Scientist: The target is a PilZ domain-containing protein from Sphingomonadales: MQPRSRHRITVDIPVVVTTVLDSMEGTIVDLSEGGAQVAGCGLPVRSQCQIDYEGHVVFGTVQWSEEDRMGIRFPYELADGPLFDRLEIARAARLTPTALQPRTLGARPAGGFGRRFG

The starting design is a 67-residue minibinder: MDERGIRRAAERGDVEAYEEFKRDREEWKREGRREAKSEAQRRRLERMVETYDEALRRWKELLREFQ

The two are predicted to dock like this:
């Protein structure tokens, strides 16, 4: 049986991509335990970078790069952390097609003031 | 750092992945020190190096633990 990479899931996760020369904003548009596709920035192939999401860093190596997109491979499969949690949430959403509406990242108790003046 | 991912790699005895990560980090660090020209770039490099070093240190510890 040929090993298959885990299925990539379409997501929309804003991140900061950091290299020795620069930090840049990007958006993960496709994610799996083994890698991600990042839009909104590009780096040369074989570049090393760190993807920062909610203060947690994931290491990456650029496998391919175009003007506004790049493919990143992780040195080991994700198994925990905020980015892995978002992957799990996105997979769960595909099994139960509930509205995908990311309002706020992180569990902020902002919904306690739902009073109406009416 | 994703410790569980590192733990799984170490548990499988994937020494080649560890050595590749270590080699890539050493080469990247050398090139980054040559390329960093501003103090902001140098500080960024040092923070990134610290992050890499912590991951490598933990991975090495786990490889020894599972031998």
């Amino acid at each position: 049986m040929q090993p298959r990479s885990r299925h990539r899931i379409t997501v929309d996760i804003p991140v900061v991509v950091t290299t020795v020369l620069d930090s840049m904003e990007g958006t993960i548009v496709d994610l799996s335990e083994g890698g991600a596709q990042v839009a909104g920035c590009g780096l040369p192939v074989r570049s090393q970078c760190q993807i920062d999401y909610e203060g947690h860093v994931v290491f990456g190596t650029v496998q391919w790069s175009e003007e506004d997109r790049m493919g990143i491979r992780f040195p080991y499969e994700l198994a925990d952390g905020p980015l892995f949690d978002r992957l799990e949430i996105a997979r769960a959403a595909r099994l139960t097609p509930t509205a995908l509406q990311p309002r706020t990242l992180g569990a902020r108790p902002a919904g306690g003031f739902g009073r109406r003046f009416g | 750092m994703d410790e569980r991912g590192i733990r799984r790699a170490a548990e499988r005895g994937d020494v080649e992945a560890y050595e590749e990560f270590k080699r890539d980090r050493e080469e990247w660090k050398r090139e980054g020190r040559r390329e960093a020209k501003s103090e902001a770039q140098r500080r960024r490099l040092e923070r990134m190096v610290e992050t890499y070093d912590e991951a490598l240190r933990r991975w090495k510890e786990l490889l020894r633990e599972f031998q």

Where do they meet?

Colleague: Binder helices 2 and 3 lie across target strands bearing T18, Q48, Q50 and F59, and reach the target loop at V20 and L21. The binder's N-terminal end meets another target loop, P75 to D80. Every structure and outcome here is computed, with nothing measured.

Scientist: What does E35M do in binder helix 2?

Colleague: It scores level with the start, which stays the working design. Methionine rests against target L21 as glutamate does, so the charge seems unimportant there. Elsewhere, binder E20 loses its salt bridge to target R73.

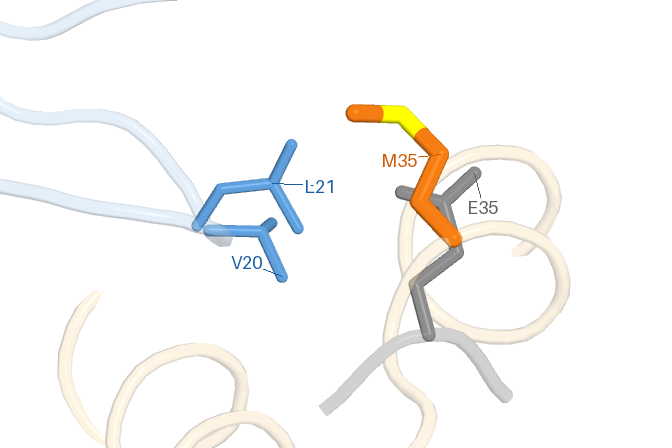
E35M beside target V20 and L21, with the old side chain gray, the new one orange and target residues blue. The close-ups each come from a single predicted structure, whose polar contacts are dashed; only those that persist from model to model count as bonds in the text.

Scientist: What about E20R/L45Y/T51I?

Colleague: The calculation strongly disfavors it. Originally, binder E20 pairs with target R73, while L45 and T51 touch target V20 and F59. The mutant cannot be placed reliably, so there are no new contacts to interpret, and no single mutation can be blamed.

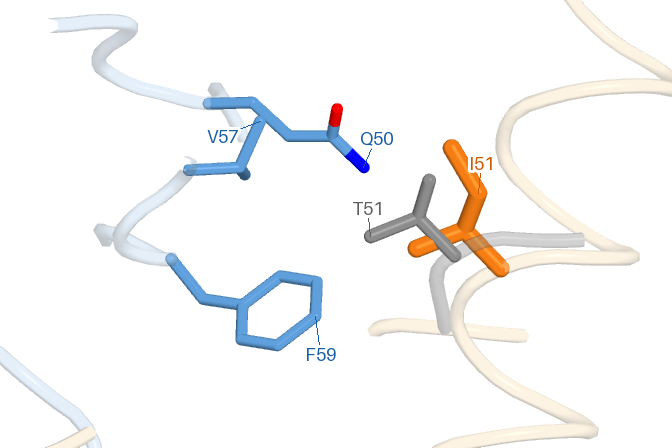
T51I overlaid on the earlier pose, near target Q50, V57 and F59.

Scientist: And E3I, in helix 1?

Colleague: The predicted effect is neutral. Either side chain only grazes target D80, which probably leaves isoleucine little to bury.

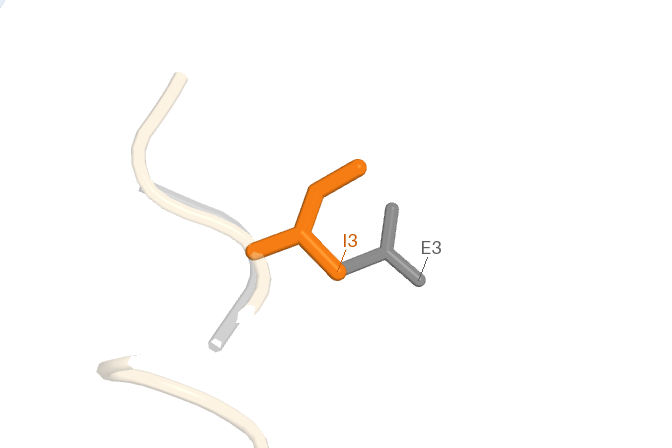
E3I, with no target residue close enough to draw.

Scientist: How does E20K fare in helix 2?

Colleague: It scores about the same as the start. Lysine gives up the salt bridge to target R73 and finds no lasting partner, suggesting that this bridge contributes little.

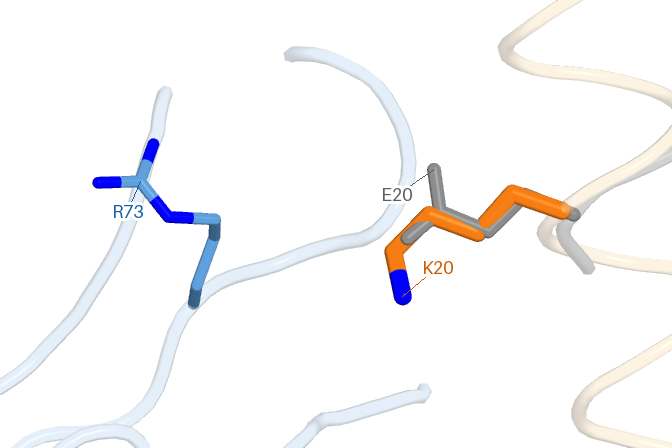
E20K beside target R73.

Scientist: What happens with D2N, in the N-terminal loop?

Colleague: It is favored by the calculation and becomes the working design. Aspartate lies against target Y76 and L78 and hydrogen bonds to the backbone of target A79 and D80, but sits near D80's negative charge. Asparagine keeps that packing and those bonds, adding one to the backbone of target E77. A neutral amide plausibly fits this loop without the repulsion. Binder R8 also gains a salt bridge to target E77, while binder E20 loses its own.

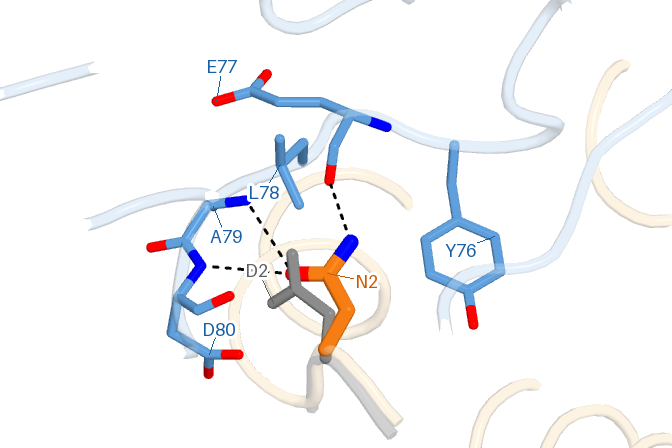
D2N against target Y76, E77, L78, A79 and D80.

Scientist: With N2 in place, what does L45F do in helix 3?

Colleague: Predicted affinity is essentially unchanged, so leucine stays. Both residues contact target V20, and the larger ring brings no evident advantage, even with the bridge from binder E20 to target R73 restored.

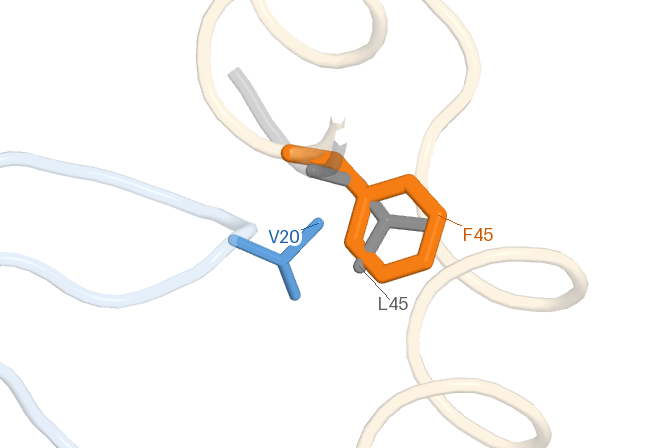
L45F beside target V20.

Scientist: And F21L, in binder helix 2?

Colleague: It scores above the working design and is carried forward. Phenylalanine contacts target F59 and P75, whereas leucine contacts F59 and Y76. A smaller, branched side chain may settle more easily beside those two rings. Further along the helix, binder W28 and E31 gain contacts with target T19 and V20, respectively.

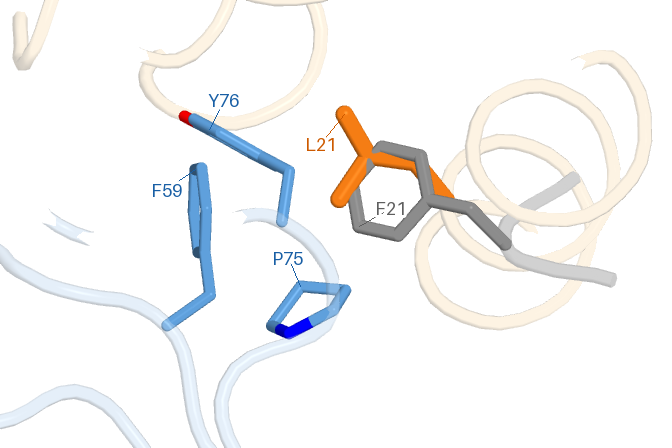
F21L among target F59, P75 and Y76.

Scientist: What is the prediction for E3N/R8V/Y52R?

Colleague: The effect is strongly negative, and the mutant is dropped. Beforehand, binder E3 bonds through its backbone to target D80, R8 pairs with target E77, and Y52 leans on target F59. No dependable arrangement emerges afterward. Losing the salt bridge or placing a charge against F59 could hurt, but the effects cannot be separated.

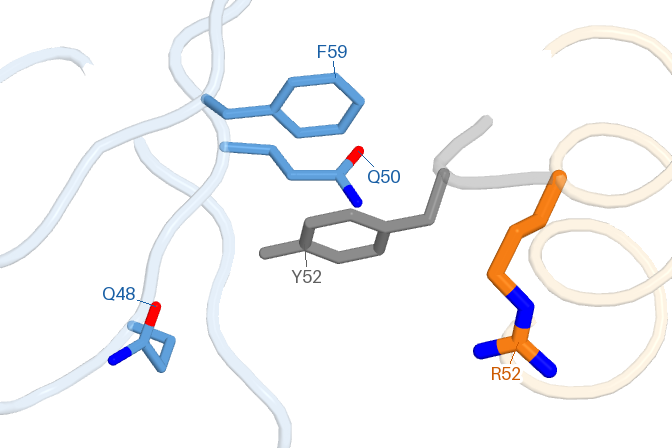
Y52R overlaid on the earlier pose, near target Q48, Q50 and F59.

Scientist: How about W28L, in helix 2?

Colleague: It roughly ties with the working design and is not kept. Tryptophan spans target T18 to V20 and Q48 to Q50, while leucine reaches only Q48. Binder Q41, however, gains packing and a backbone hydrogen bond with target L21, which may compensate.

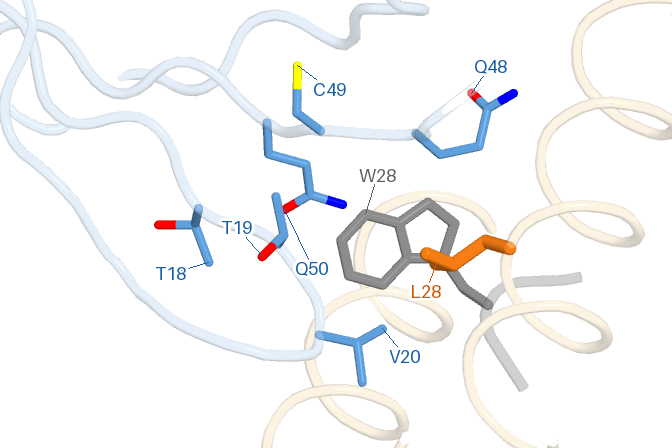
W28L beside target T18 to V20 and Q48 to Q50.

Scientist: What does M1S do at the binder's tip?

Colleague: It is expected to reduce affinity sharply, so methionine stays. Methionine only brushes target Y76, and serine only brushes target H56, D80 and G81. Such faint contacts do not explain so large a change.

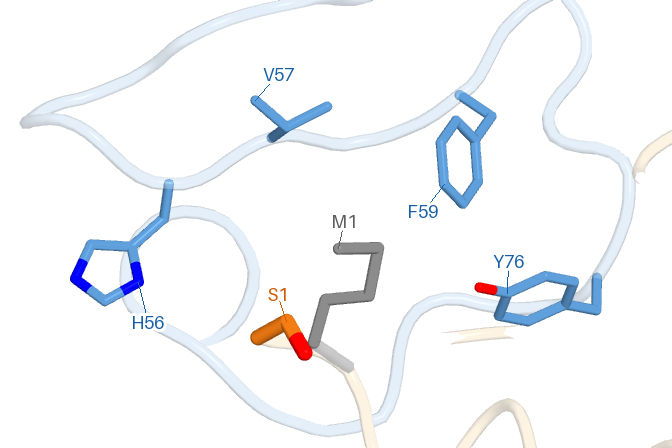
M1S near target H56, V57, F59 and Y76.

Scientist: And R4K/I6T/E31T, across helices 1 and 2?

Colleague: That mutant scores below the working design and is set aside. Each position keeps its target partners: A79 and D80 for residue 4, Y76 for residue 6, and V20 for residue 31. Binder T6 even adds a hydrogen bond to Y76. However, binder N2 loses its packing with target Y76, and binder L45 with target V20. Those losses may outweigh the gains, though no one mutation is singled out.

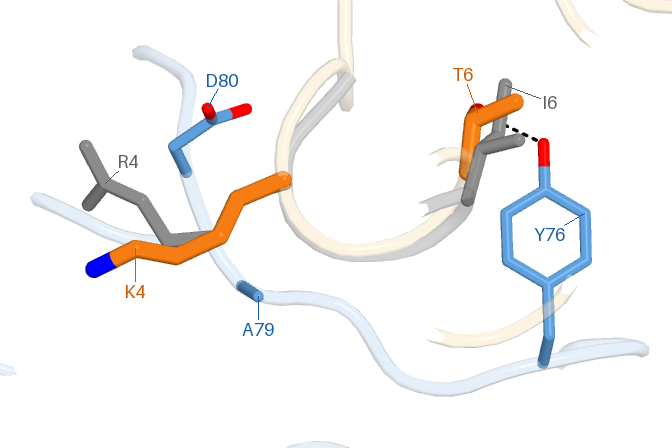
R4K and I6T near target Y76, A79 and D80.

Scientist: What about T51N, in helix 3?

Colleague: The predicted effect is positive, and N51 joins the working design. Both residues hydrogen bond to target Q50 and lie against target F59. The longer amide may offer better geometry, and binder D24 gains a hydrogen bond to target Q48, but the unchanged local partners leave the cause uncertain.

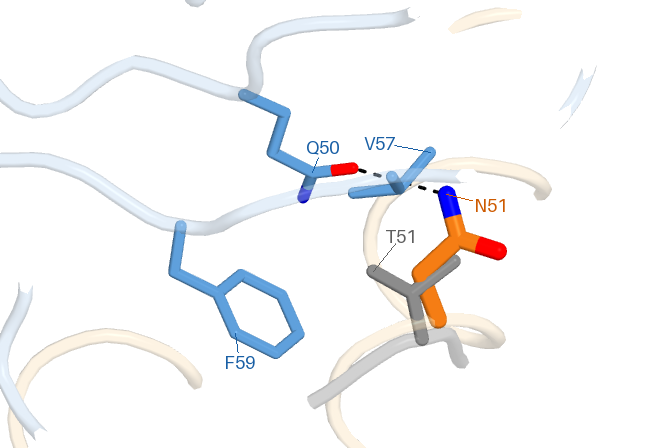
T51N beside target Q50, V57 and F59.

Scientist: Back in the N-terminal loop, how does N2V fare?

Colleague: It is heavily disfavored by the calculation, and asparagine stays. Valine's side chain cannot hydrogen bond to the backbone of target E77, A79 and D80, and it scarcely reaches target Y76. Binder E3, R4 and R8 also lose polar contacts with that loop, suggesting that asparagine anchors the whole segment.

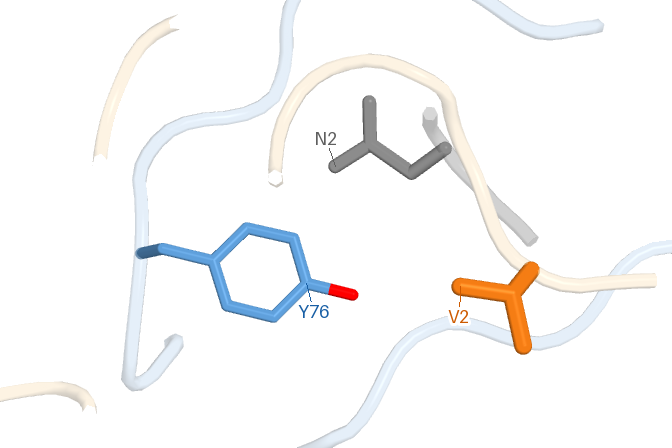
N2V near target Y76, with the old binder overlaid on the new pose.

Scientist: What does W28L do now that N51 is present?

Colleague: Again it scores about level, so tryptophan remains. The broad ring contact shrinks, this time to target V20 alone, while binder Q41 again engages target L21 and binder L21 adds target P75. It looks like an even trade.

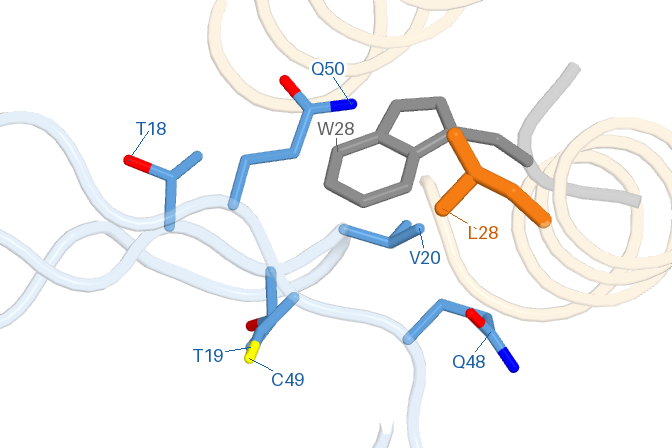
W28L near target T18, T19, V20, Q48 and Q50.

Scientist: And N2R/G32W/M48Y?

Colleague: It scores far below the working design and is discarded. Arginine loses asparagine's hydrogen bonds to the target loop, just skimming Y76 and D80. Binder residue 32 hardly meets target V20 either way, and Y48 retains methionine's contacts with target T18 and Q50. Given N2V, position 2 is the likeliest cause, although this mutant does not isolate it.

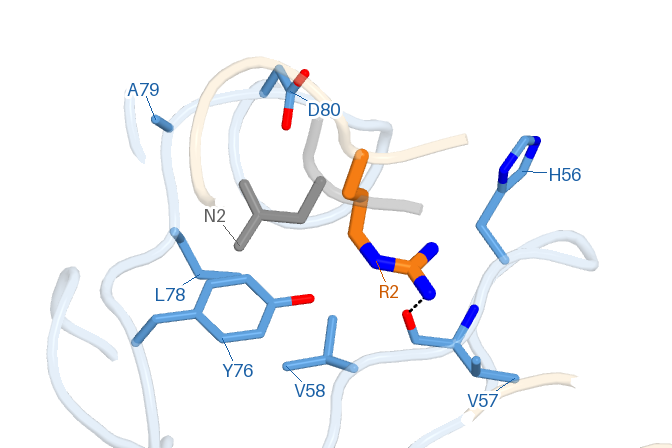
N2R near target H56, Y76, L78, A79 and D80.

Scientist: What happens with E35R, in helix 2?

Colleague: No real change in affinity is expected, and the working design stands. Glutamate touches target V20 and L21, and arginine only L21. As methionine is also tolerated, a long side chain of any charge may suffice.

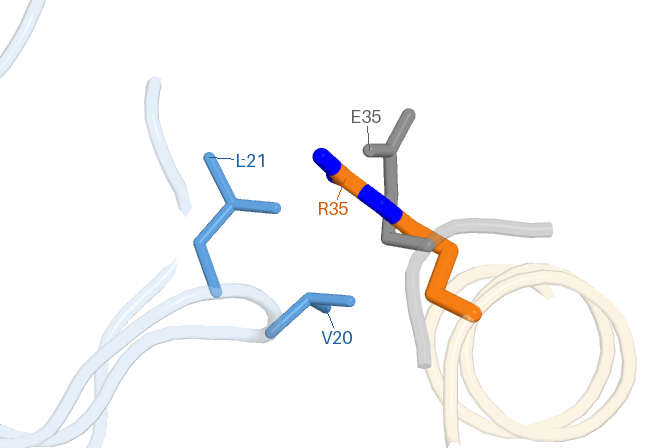
E35R beside target V20 and L21.

Scientist: How about W28L/E35R/E50A?

Colleague: The combination is expected to enhance affinity, and all three are carried forward. Binder L28 and R35 narrow their contacts to target V20 and L21, respectively, as they do separately, and binder Q41 again bonds to the backbone of target L21. Binder residue 50 has no stable target contact before or after. Alanine might stabilize helix 3, or the mutations might cooperate, but the contacts do not explain the gain and E50A is not seen alone.

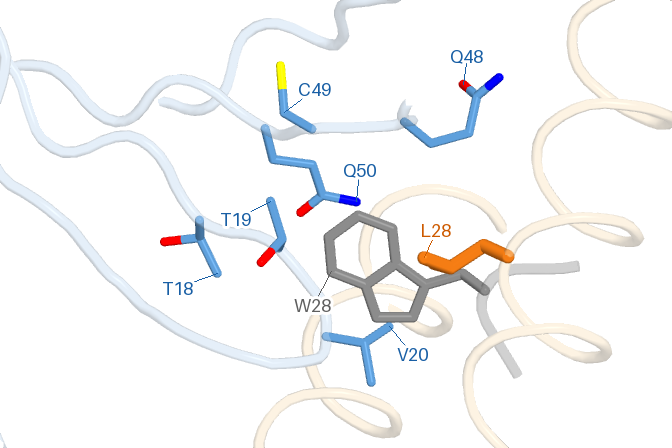
W28L facing target T18 to V20 and Q48 to Q50.

Scientist: What does A17V/L28N/A55L do in helices 2 and 3?

Colleague: Its predicted effect is negative, so it is not adopted. Binder V17 and L55 both gain packing with target Y76, but binder W59 loses that ring and binder L21 loses target F59. Meanwhile, polar N28 largely gives up leucine's contact with target V20. Crowding around the rings or the lost hydrophobic contact could be responsible.

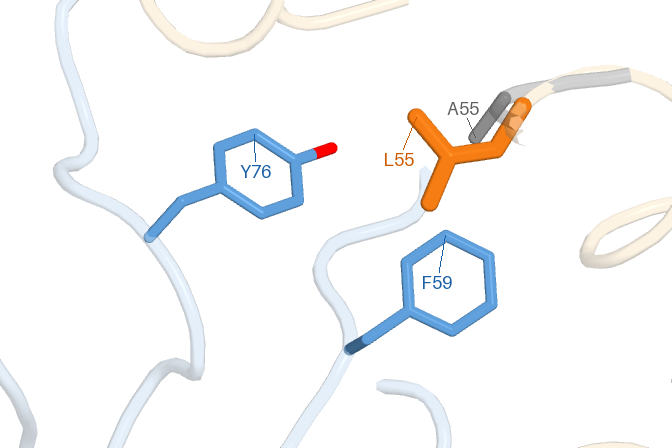
A55L beside target F59 and Y76.

Scientist: And E3D, in helix 1?

Colleague: The calculation is indifferent, so glutamate stays. Both acids make only glancing contact with target D80. Binder D24 regains its hydrogen bond to target Q48, without evident benefit.

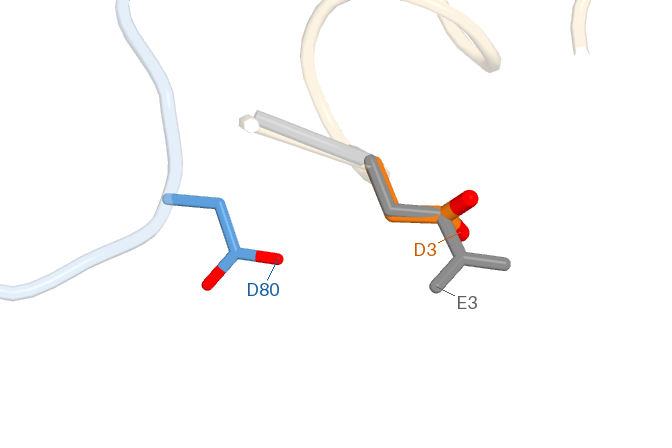
E3D near target D80.

Scientist: Which design comes out best overall?

Colleague: The one carrying D2N/F21L/W28L/E35R/E50A/T51N, which scores far above the start and has a confidently predicted interface: MNERGIRRAAERGDVEAYEELKRDREELKREGRRRAKSEAQRRRLERMVANYDEALRRWKELLREFQ

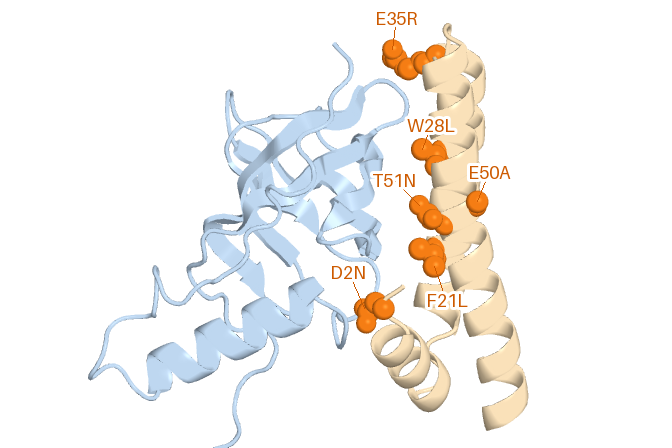
The final complex, with the target pale blue, the binder pale orange and side chains that differ from the start as orange spheres.

Scientist: So what does this target want from a binder?

Colleague: At the target loop from Y76 to D80, the predictions favor a small, neutral hydrogen-bonding residue at binder position 2, namely asparagine. It is supported by binder R4 on target A79 and D80, I6 on target Y76, and R8 paired with target E77. Methionine is preferred to serine at binder position 1, for unclear reasons.

Around target F59 and Y76, they favor a mostly hydrophobic surface of binder L21, Y52, A55 and W59, with the N51 amide bonding to target Q50. Toward target T18 to D22, binder M48 and L28 supply packing, while Q41 and R44 hydrogen bond to the target backbone. Binder L28, R35 and A50 are favored as a set, and binder positions 3, 20, 35 and 45 tolerate the single mutations tried.

The predictions argue against an acid or valine at binder position 2, and against phenylalanine in place of binder L21. Less certainly, since the evidence comes from combined mutations, they discourage arginine at binder position 2 or 52, removing binder R8, and adding bulk beside target Y76.